Side-chain swaps in a minibinder for a Paenibacillus metal uptake regulator

The target is an Fe2+/Zn2+ uptake regulation protein from Paenibacillus.

Target sequence: MNPMDTIAQQFTAHNYKLTSQREAIVKVLLDNEKDHLSVEEVYMLVKGSFPQLGLATVYRTLELLCELHIVEKMNFGDGVSRYDLRSEGHDHMHHHLICQSCGKVAEIKDDWLEELEKRLEKEYGFAVTDHRLDFKGNYRICKGSGCKREKDGQPIS

The starting design is a helical minibinder of 92 residues: MMPPEEVRRNMERMGDLERFHAIRDIIEEGTLEDFVRLVRGLPTPESIVRFVEALYVAVGMFGGRDPRYLRALRAALRDPRIARAWREHLAQ

Here is the predicted structure of the unmutated complex.
């Protein structure tokens, strides 16, 4: 099943319609999964297909997608909220490395907090369903104008 | 920062992103009095709708962490035209 059909099923399951405008916004997110888009960026990309679509409609749709757990809302310390589609095939938690020199954000797909989550369940009866952990720092070879590391977000062993 | 009088005059003509930035700049770089002057001078029902649409996004994005946005919203809601348009926008 393609991602759009899966998302349409999630809308129907919650008694919402995936209108053509909502579908266009979701398509922008699908086409740009690696880009951590802001409201403004989604707006600019969707206007190519829907020139009459308002910024408030884009914002409202992104917030609905977050409410439905289709999209994750993030802030990487620059004060700008960003929106990513949640991975369907993996219920895993994402960590981000934020380079303080150049601002690049790399996603680490390892879940280093598994033991902590087990302790939360045992000691507090709290079933963790999601978390996010962001680290701010510098790659050892960052030059400040953009990290040129071919393997940003990959372990160096 | 675009002066409040200029923002008001262009409220209906500006693109959505330009309007959003102009309002955000007044909240962050101007005074509350600058913002109130903008609100009082909105000339038409359409300008009020466009203003409310932009304010909704700005407060949604920044109101949880920057007190200037909620103060601006509270000030704007004292105008019955804004309060009505705000309630109508939330009902969508």
């Amino acid at each position: 099943m393609n991602p759009m059909d899966t998302i349409a099923q999630q809308f129907t399951a919650h008694n919402y319609k995936l209108t053509s405008q909502r579908e266009a916004i979701v398509k922008v997110l699908l086409d740009n999964e690696k880009d951590h888009l802001s409201v403004e960026e989604v707006y600019m990309l969707v206007k190519g297909s829907f020139p009459q679509l308002g910024l408030a409609t884009v914002y409202r749709t992104l917030e609905l997608l977050c409410e439905l757990h289709i999209v994750e809302k993030m802030n990487f310390g620059d004060g700008v909220s960003r929106y990513d589609l949640r991975s369907e095939g993996h219920d895993h938690m994402h960590h981000h490395l934020i380079c303080q020199s150049c601002g690049k954000v790399a996603e680490i797909k390892d879940d280093w907090l598994e033991e902590l989550e087990k302790r939360l369940e045992k000691e507090y009866g709290f079933a963790v369903t999601d978390h996010r952990l962001d680290f701010k720092g510098n790659y050892r070879i960052c030059k400040g104008s953009g990290c040129k590391r071919e393997k940003d977000g990959q372990p160096i062993s | 920062m675009m002066p409040p009088e200029e923002v008001r005059r262009n409220m209906e003509r500006m693109g959505d992103l330009e309007r959003f930035h102009a309002i955000r700049d007044i909240i962050e770089e101007g005074t509350l009095e600058d913002f109130v002057r903008l609100v009082r001078g909105l000339p038409t029902p359409e300008s009020i709708v466009r203003f409310v649409e932009a304010l909704y996004v700005a407060v949604g994005m920044f109101g949880g962490r920057d007190p200037r946005y909620l103060r601006a919203l509270r000030a704007a809601l004292r105008d019955p035209r804004i309060a009505r348009a705000w309630r109508e926008h939330l009902a969508q």

The site on the target spans helical stretches carrying V39, E40, Y43 and M44, then L55, A56, Y59, R60 and E63, along with nearby strands and loops. At the start, the binder meets it mainly through helix 2 (D16, L17, F20, H21), helix 4 (Y56, V57, G60, M61) and its C-terminal end. All structures and outcomes here come from computation, not from measurement. Each trial modifies the current lead, the best design so far.

Trial 1. Our calculations indicate that D16W/L17I/Y56L strongly disfavors complex formation. In the starting design, D16 hydrogen-bonds to the backbone of target L55, L17 rests against target E40 and M44, and Y56 lies against target Y59. Tryptophan cannot accept a hydrogen bond as aspartate does, which may matter, but the variant has no reliable pose and the three effects cannot be separated.

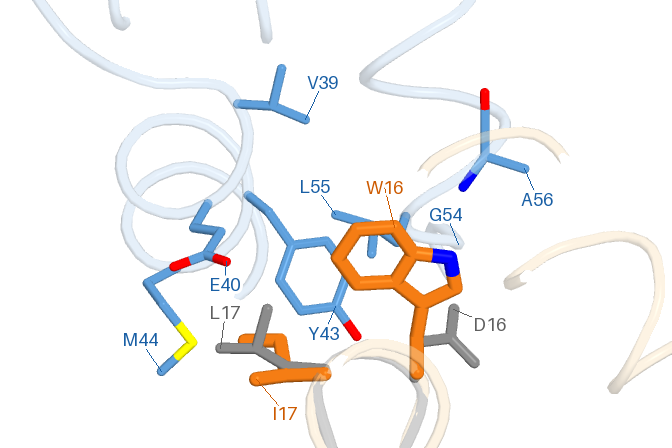
D16W/L17I overlaid on the earlier pose near target E40, Y43, M44 and L55, with old side chains gray, new ones orange and target residues blue. Dashes in these pictures mark polar contacts in a single prediction; the discussion ignores those that don't recur across predictions.

Trial 2. Consider L17A/E53S/Y56W. Relative to the current lead, predicted affinity is sharply lowered. Alanine shortens the side chain that reaches target E40 and M44, tryptophan needs more room beside target Y59, and serine replaces a glutamate that only grazes target A56. Lost packing and crowding are both plausible, though there is no dependable model of the complex to check.

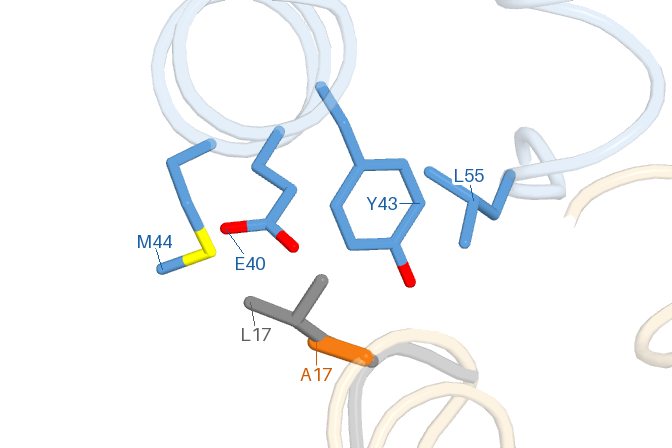
L17A overlaid on the earlier pose, with target E40, Y43, M44 and L55.

Trial 3. When L17A/F20D/L90H is introduced, predicted binding declines steeply. The binder can no longer be placed with confidence. Its L17 and F20 normally cover target E40, M44 and L55, while L90 just brushes target R60. The swaps remove hydrophobic surface and would put a negative charge near target E40, probably a poor combination.

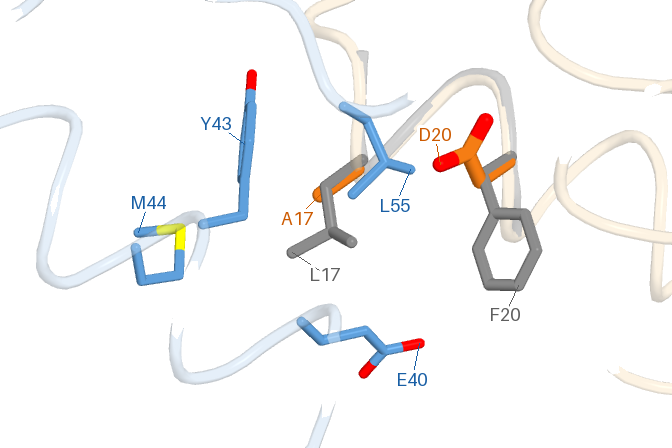
L17A/F20D superimposed on the earlier pose beside target E40, Y43, M44 and L55.

Trial 4. Once F20N/H21R/R65Q is introduced, the modelled interaction weakens greatly. In the current lead, F20 packs against target E40 and L55, H21 hydrogen-bonds to that same E40, and R65 touches target G79. The variant's pose is uncertain, but trading a phenyl ring for a small amide is one likely cost. The starting design remains the current lead.

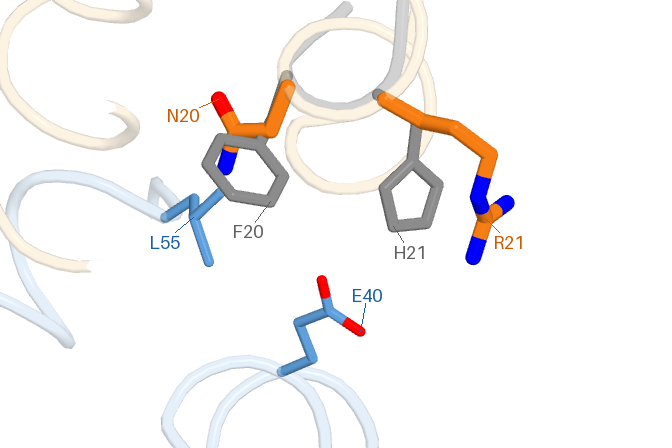
F20N/H21R overlaid on the earlier pose, with target E40 and L55.

Trial 5. Our calculations indicate that L90A favors complex formation. The leucine only skims target R60, and alanine makes no lasting contact. Nearby, however, binder H89 gains packing against R60 and binder Q92 gains a hydrogen bond to it. The smaller side chain may let the binder's end settle around this arginine. L90A is carried forward.

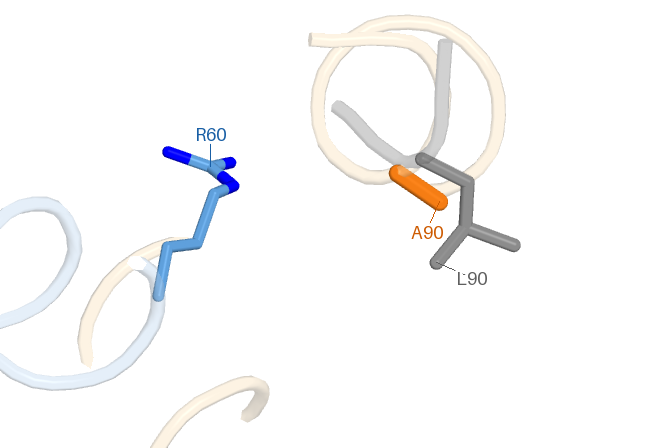
L90A beside target R60.

Trial 6. Consider M2R/I23V/M61E. Predicted affinity is raised over the current lead. Binder positions 2 and 23 have no stable target contact before or after. E61 retains methionine's packing against target V39 and Y59, and adds a salt bridge to target K73, packing and a hydrogen bond with target Y83, and a backbone hydrogen bond to target S81. Glutamate seems to suit a spot that is part hydrophobic, part polar, although this trial does not isolate it. Elsewhere, binder E53 now packs against target A56, binder Y56 hydrogen-bonds to target E63, and the backbone of binder G60 bonds to target K73. All three swaps are kept.

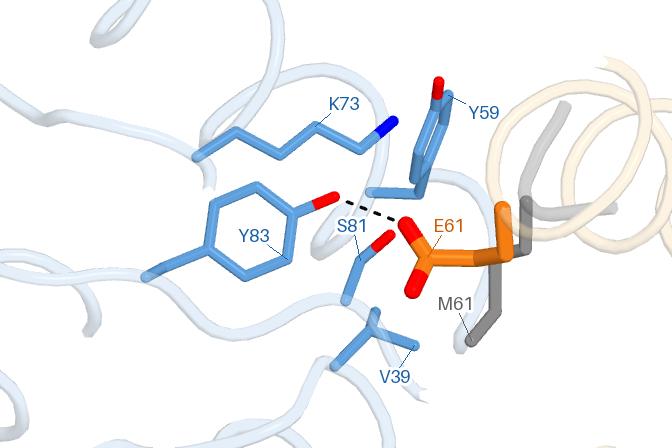
M61E among target V39, Y59, K73, S81 and Y83.

Trial 7. When Y56F/V57F/E61V enters the current lead, predicted binding declines sharply. Y56F removes the hydroxyl available to target E63, and E61V removes the carboxylate that pairs with target K73. V57F adds bulk where valine fits against target L55, A56 and Y59. Any of these could contribute, and no trustworthy pose emerges to distinguish them.

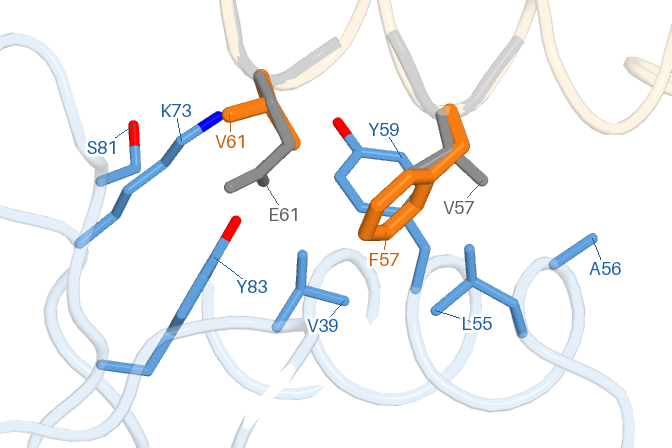
V57F/E61V overlaid on the earlier pose near target L55, A56, Y59, K73 and Y83.

Trial 8. Once R8Y/P43A/H89L is introduced, the modelled interaction strengthens. Binder positions 8 and 43 form no persistent target contacts either way. H89 hydrogen-bonds to target R60, whereas L89 only grazes target A56 and R60, and binder Q92 also lets go of that arginine. In exchange, the backbone of binder A90 bonds to it, and binder Y56 packs against target E63. These contacts do not clearly explain the gain. All three swaps are carried forward.

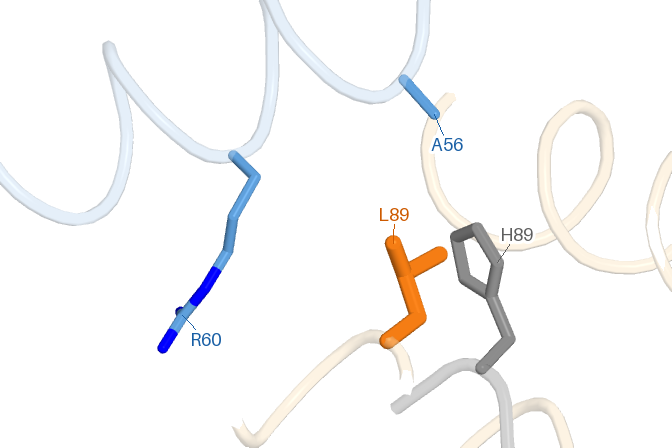
H89L beside target A56 and R60.

Trial 9. Our calculations indicate that D16Y/E61I/F62D strongly disfavors complex formation. The binder gives up two carboxylates, one bonded to the backbone of target L55 and one to target K73 and Y83. It gains another at position 62, where phenylalanine lightly touches target G79. The lost polar anchors are reasonable suspects, but the variant cannot be positioned reliably.

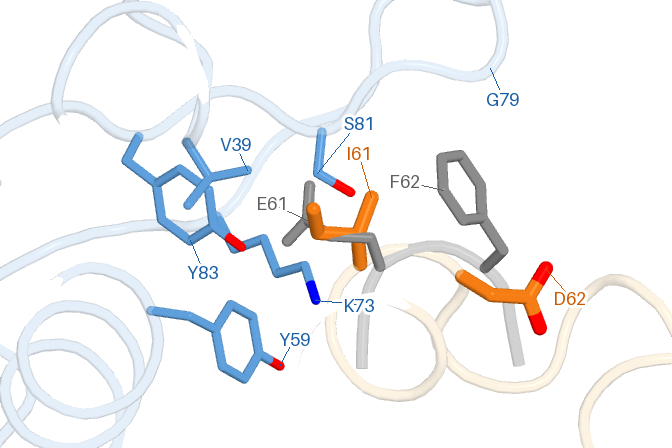
E61I/F62D superimposed on the earlier pose, with target Y59, K73, G79 and Y83.

Trial 10. Consider D16I alone. Predicted affinity falls far below that of the current lead. Isoleucine still packs against target Y43 and L55, but the hydrogen bond to the L55 backbone disappears. Farther away, binder Y56 loses its hold on target E63 and binder A90 its bond to target R60, although binder H21 gains packing with target E40. Aspartate's hydrogen bond may therefore help orient the whole binder, a job that packing alone apparently cannot do.

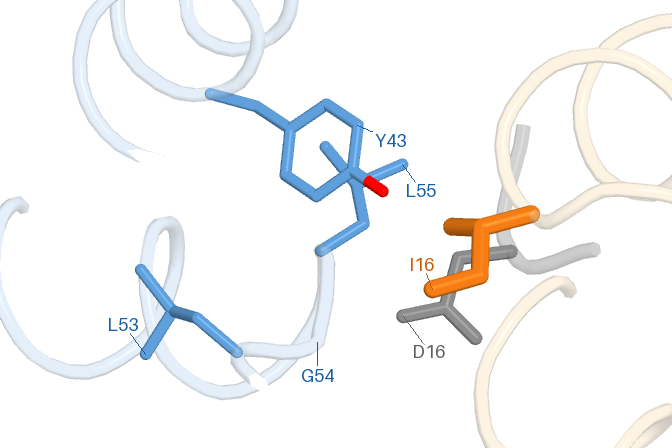
D16I near target Y43, L53, G54 and L55.

Trial 11. When R65Q is introduced, predicted binding holds about steady. The arginine hydrogen-bonds to target N75, while glutamine only brushes target N75 and G79, so this loop contact appears dispensable. That points toward the helix 2 swaps as the trouble in trial 4, though the background differs. The current lead keeps R65.

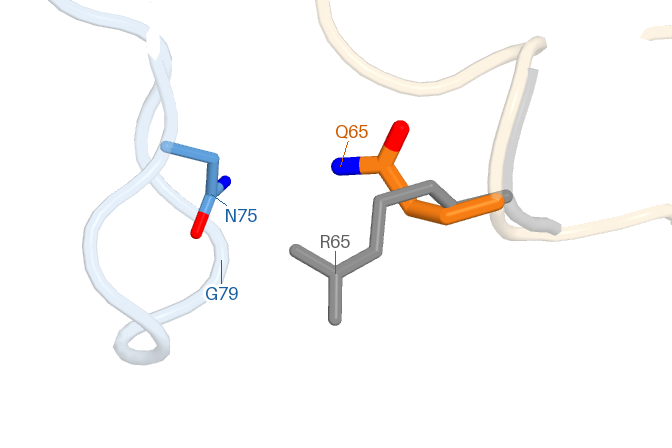
R65Q beside target N75 and G79.

Trial 12. Once A90V is introduced, the modelled interaction persists essentially unaltered. Both residues bond to target R60 through the backbone, which probably explains the tolerance. Binder L89 gains packing against that arginine, while binder Y56 loses packing against target E63. The swap is not kept.

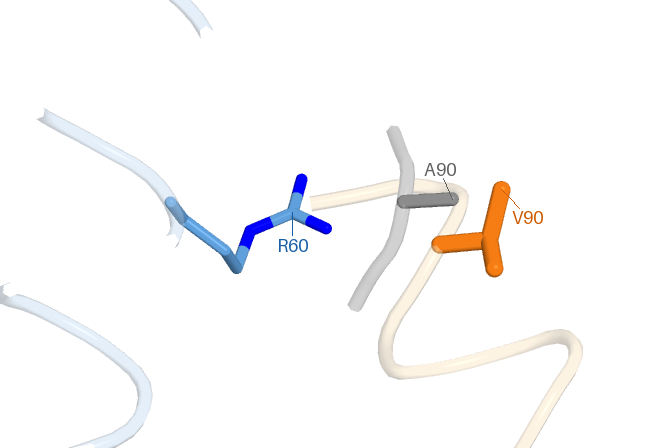
A90V beside target R60.

Trial 13. Our calculations indicate that E61Q disfavors complex formation. Glutamine keeps the contact with target V39 and the hydrogen bond to target Y83, but loses the salt bridge to target K73 and packing against target Y59 and Y83. Binder Y56 gains a hydrogen bond to target R60 and loses packing with target E63. Because glutamine is nearly glutamate's shape, the comparison suggests that the charge itself matters. E61 stays.

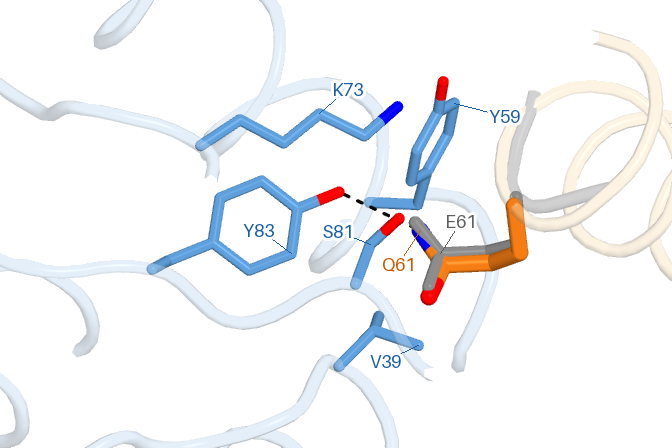
E61Q among target V39, Y59, K73, S81 and Y83.

Trial 14. Consider G60S. Relative to the current lead, expected affinity is greatly lowered. Glycine's backbone hydrogen bond to target K73 gives way to serine packing against target Y59. Binder R65 gains contact with target G79, but binder Y56 and E61 lose packing with target E63 and Y83, respectively, and binder A90 loses its bond to target R60. Even a small side chain here seems to nudge helix 4 out of its close fit.

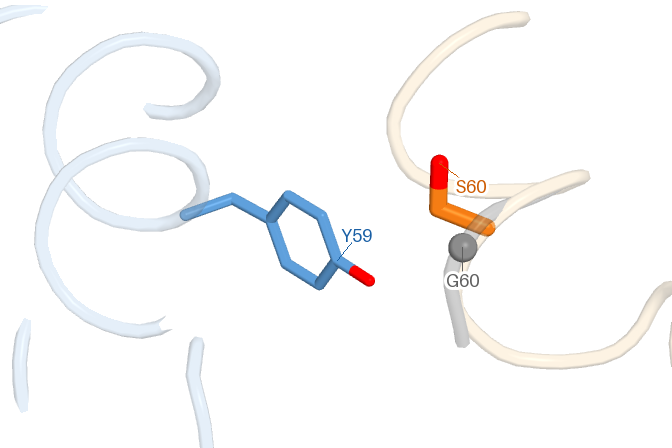
G60S beside target Y59.

Trial 15. When L17G/E61V/A90L is introduced, predicted binding declines steeply. L17G deletes the side chain covering target E40, Y43, M44 and L55, and glycine may also loosen the helix. E61V removes the charge facing target K73, and A90L reverses the swap from trial 5 near target R60. Without a credible pose or separate tests, the loss cannot be apportioned.

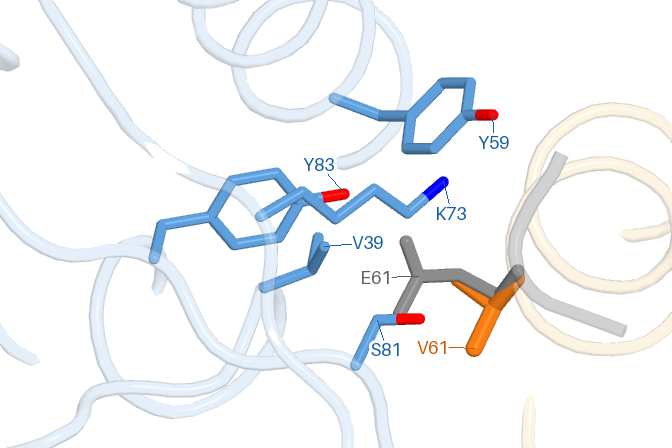
E61V with target V39, Y59, K73, S81 and Y83.

The best design overall is the one from trial 8, carrying M2R/R8Y/I23V/P43A/M61E/H89L/L90A. It is predicted to bind far better than the start, and its interface is modelled with confidence.

Final sequence: MRPPEEVYRNMERMGDLERFHAVRDIIEEGTLEDFVRLVRGLATPESIVRFVEALYVAVGEFGGRDPRYLRALRAALRDPRIARAWRELAAQ

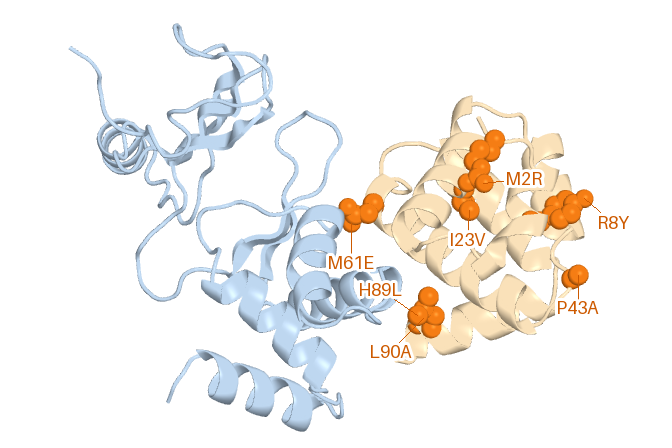
The whole final complex, with the target pale blue, the binder pale orange and side chains that differ from the start as orange spheres.

The predictions favor a binder with two acidic anchors: D16 at the backbone of target L55, and E61 at target K73 and Y83. Between them, hydrophobic L17, F20 and V57 cover the patch around target L55, while binder H21 and Y56 hydrogen-bond to target E40 and E63. Those five binder residues are only changed in combinations, so their individual importance is inferred. Binder position 60 favors glycine over serine, position 90 accepts alanine or valine beside target R60, and position 65 tolerates glutamine. The calculations argue against making either anchor hydrophobic, neutralizing E61 or adding bulk at G60, and, less directly, against shrinking L17 or making F20 polar.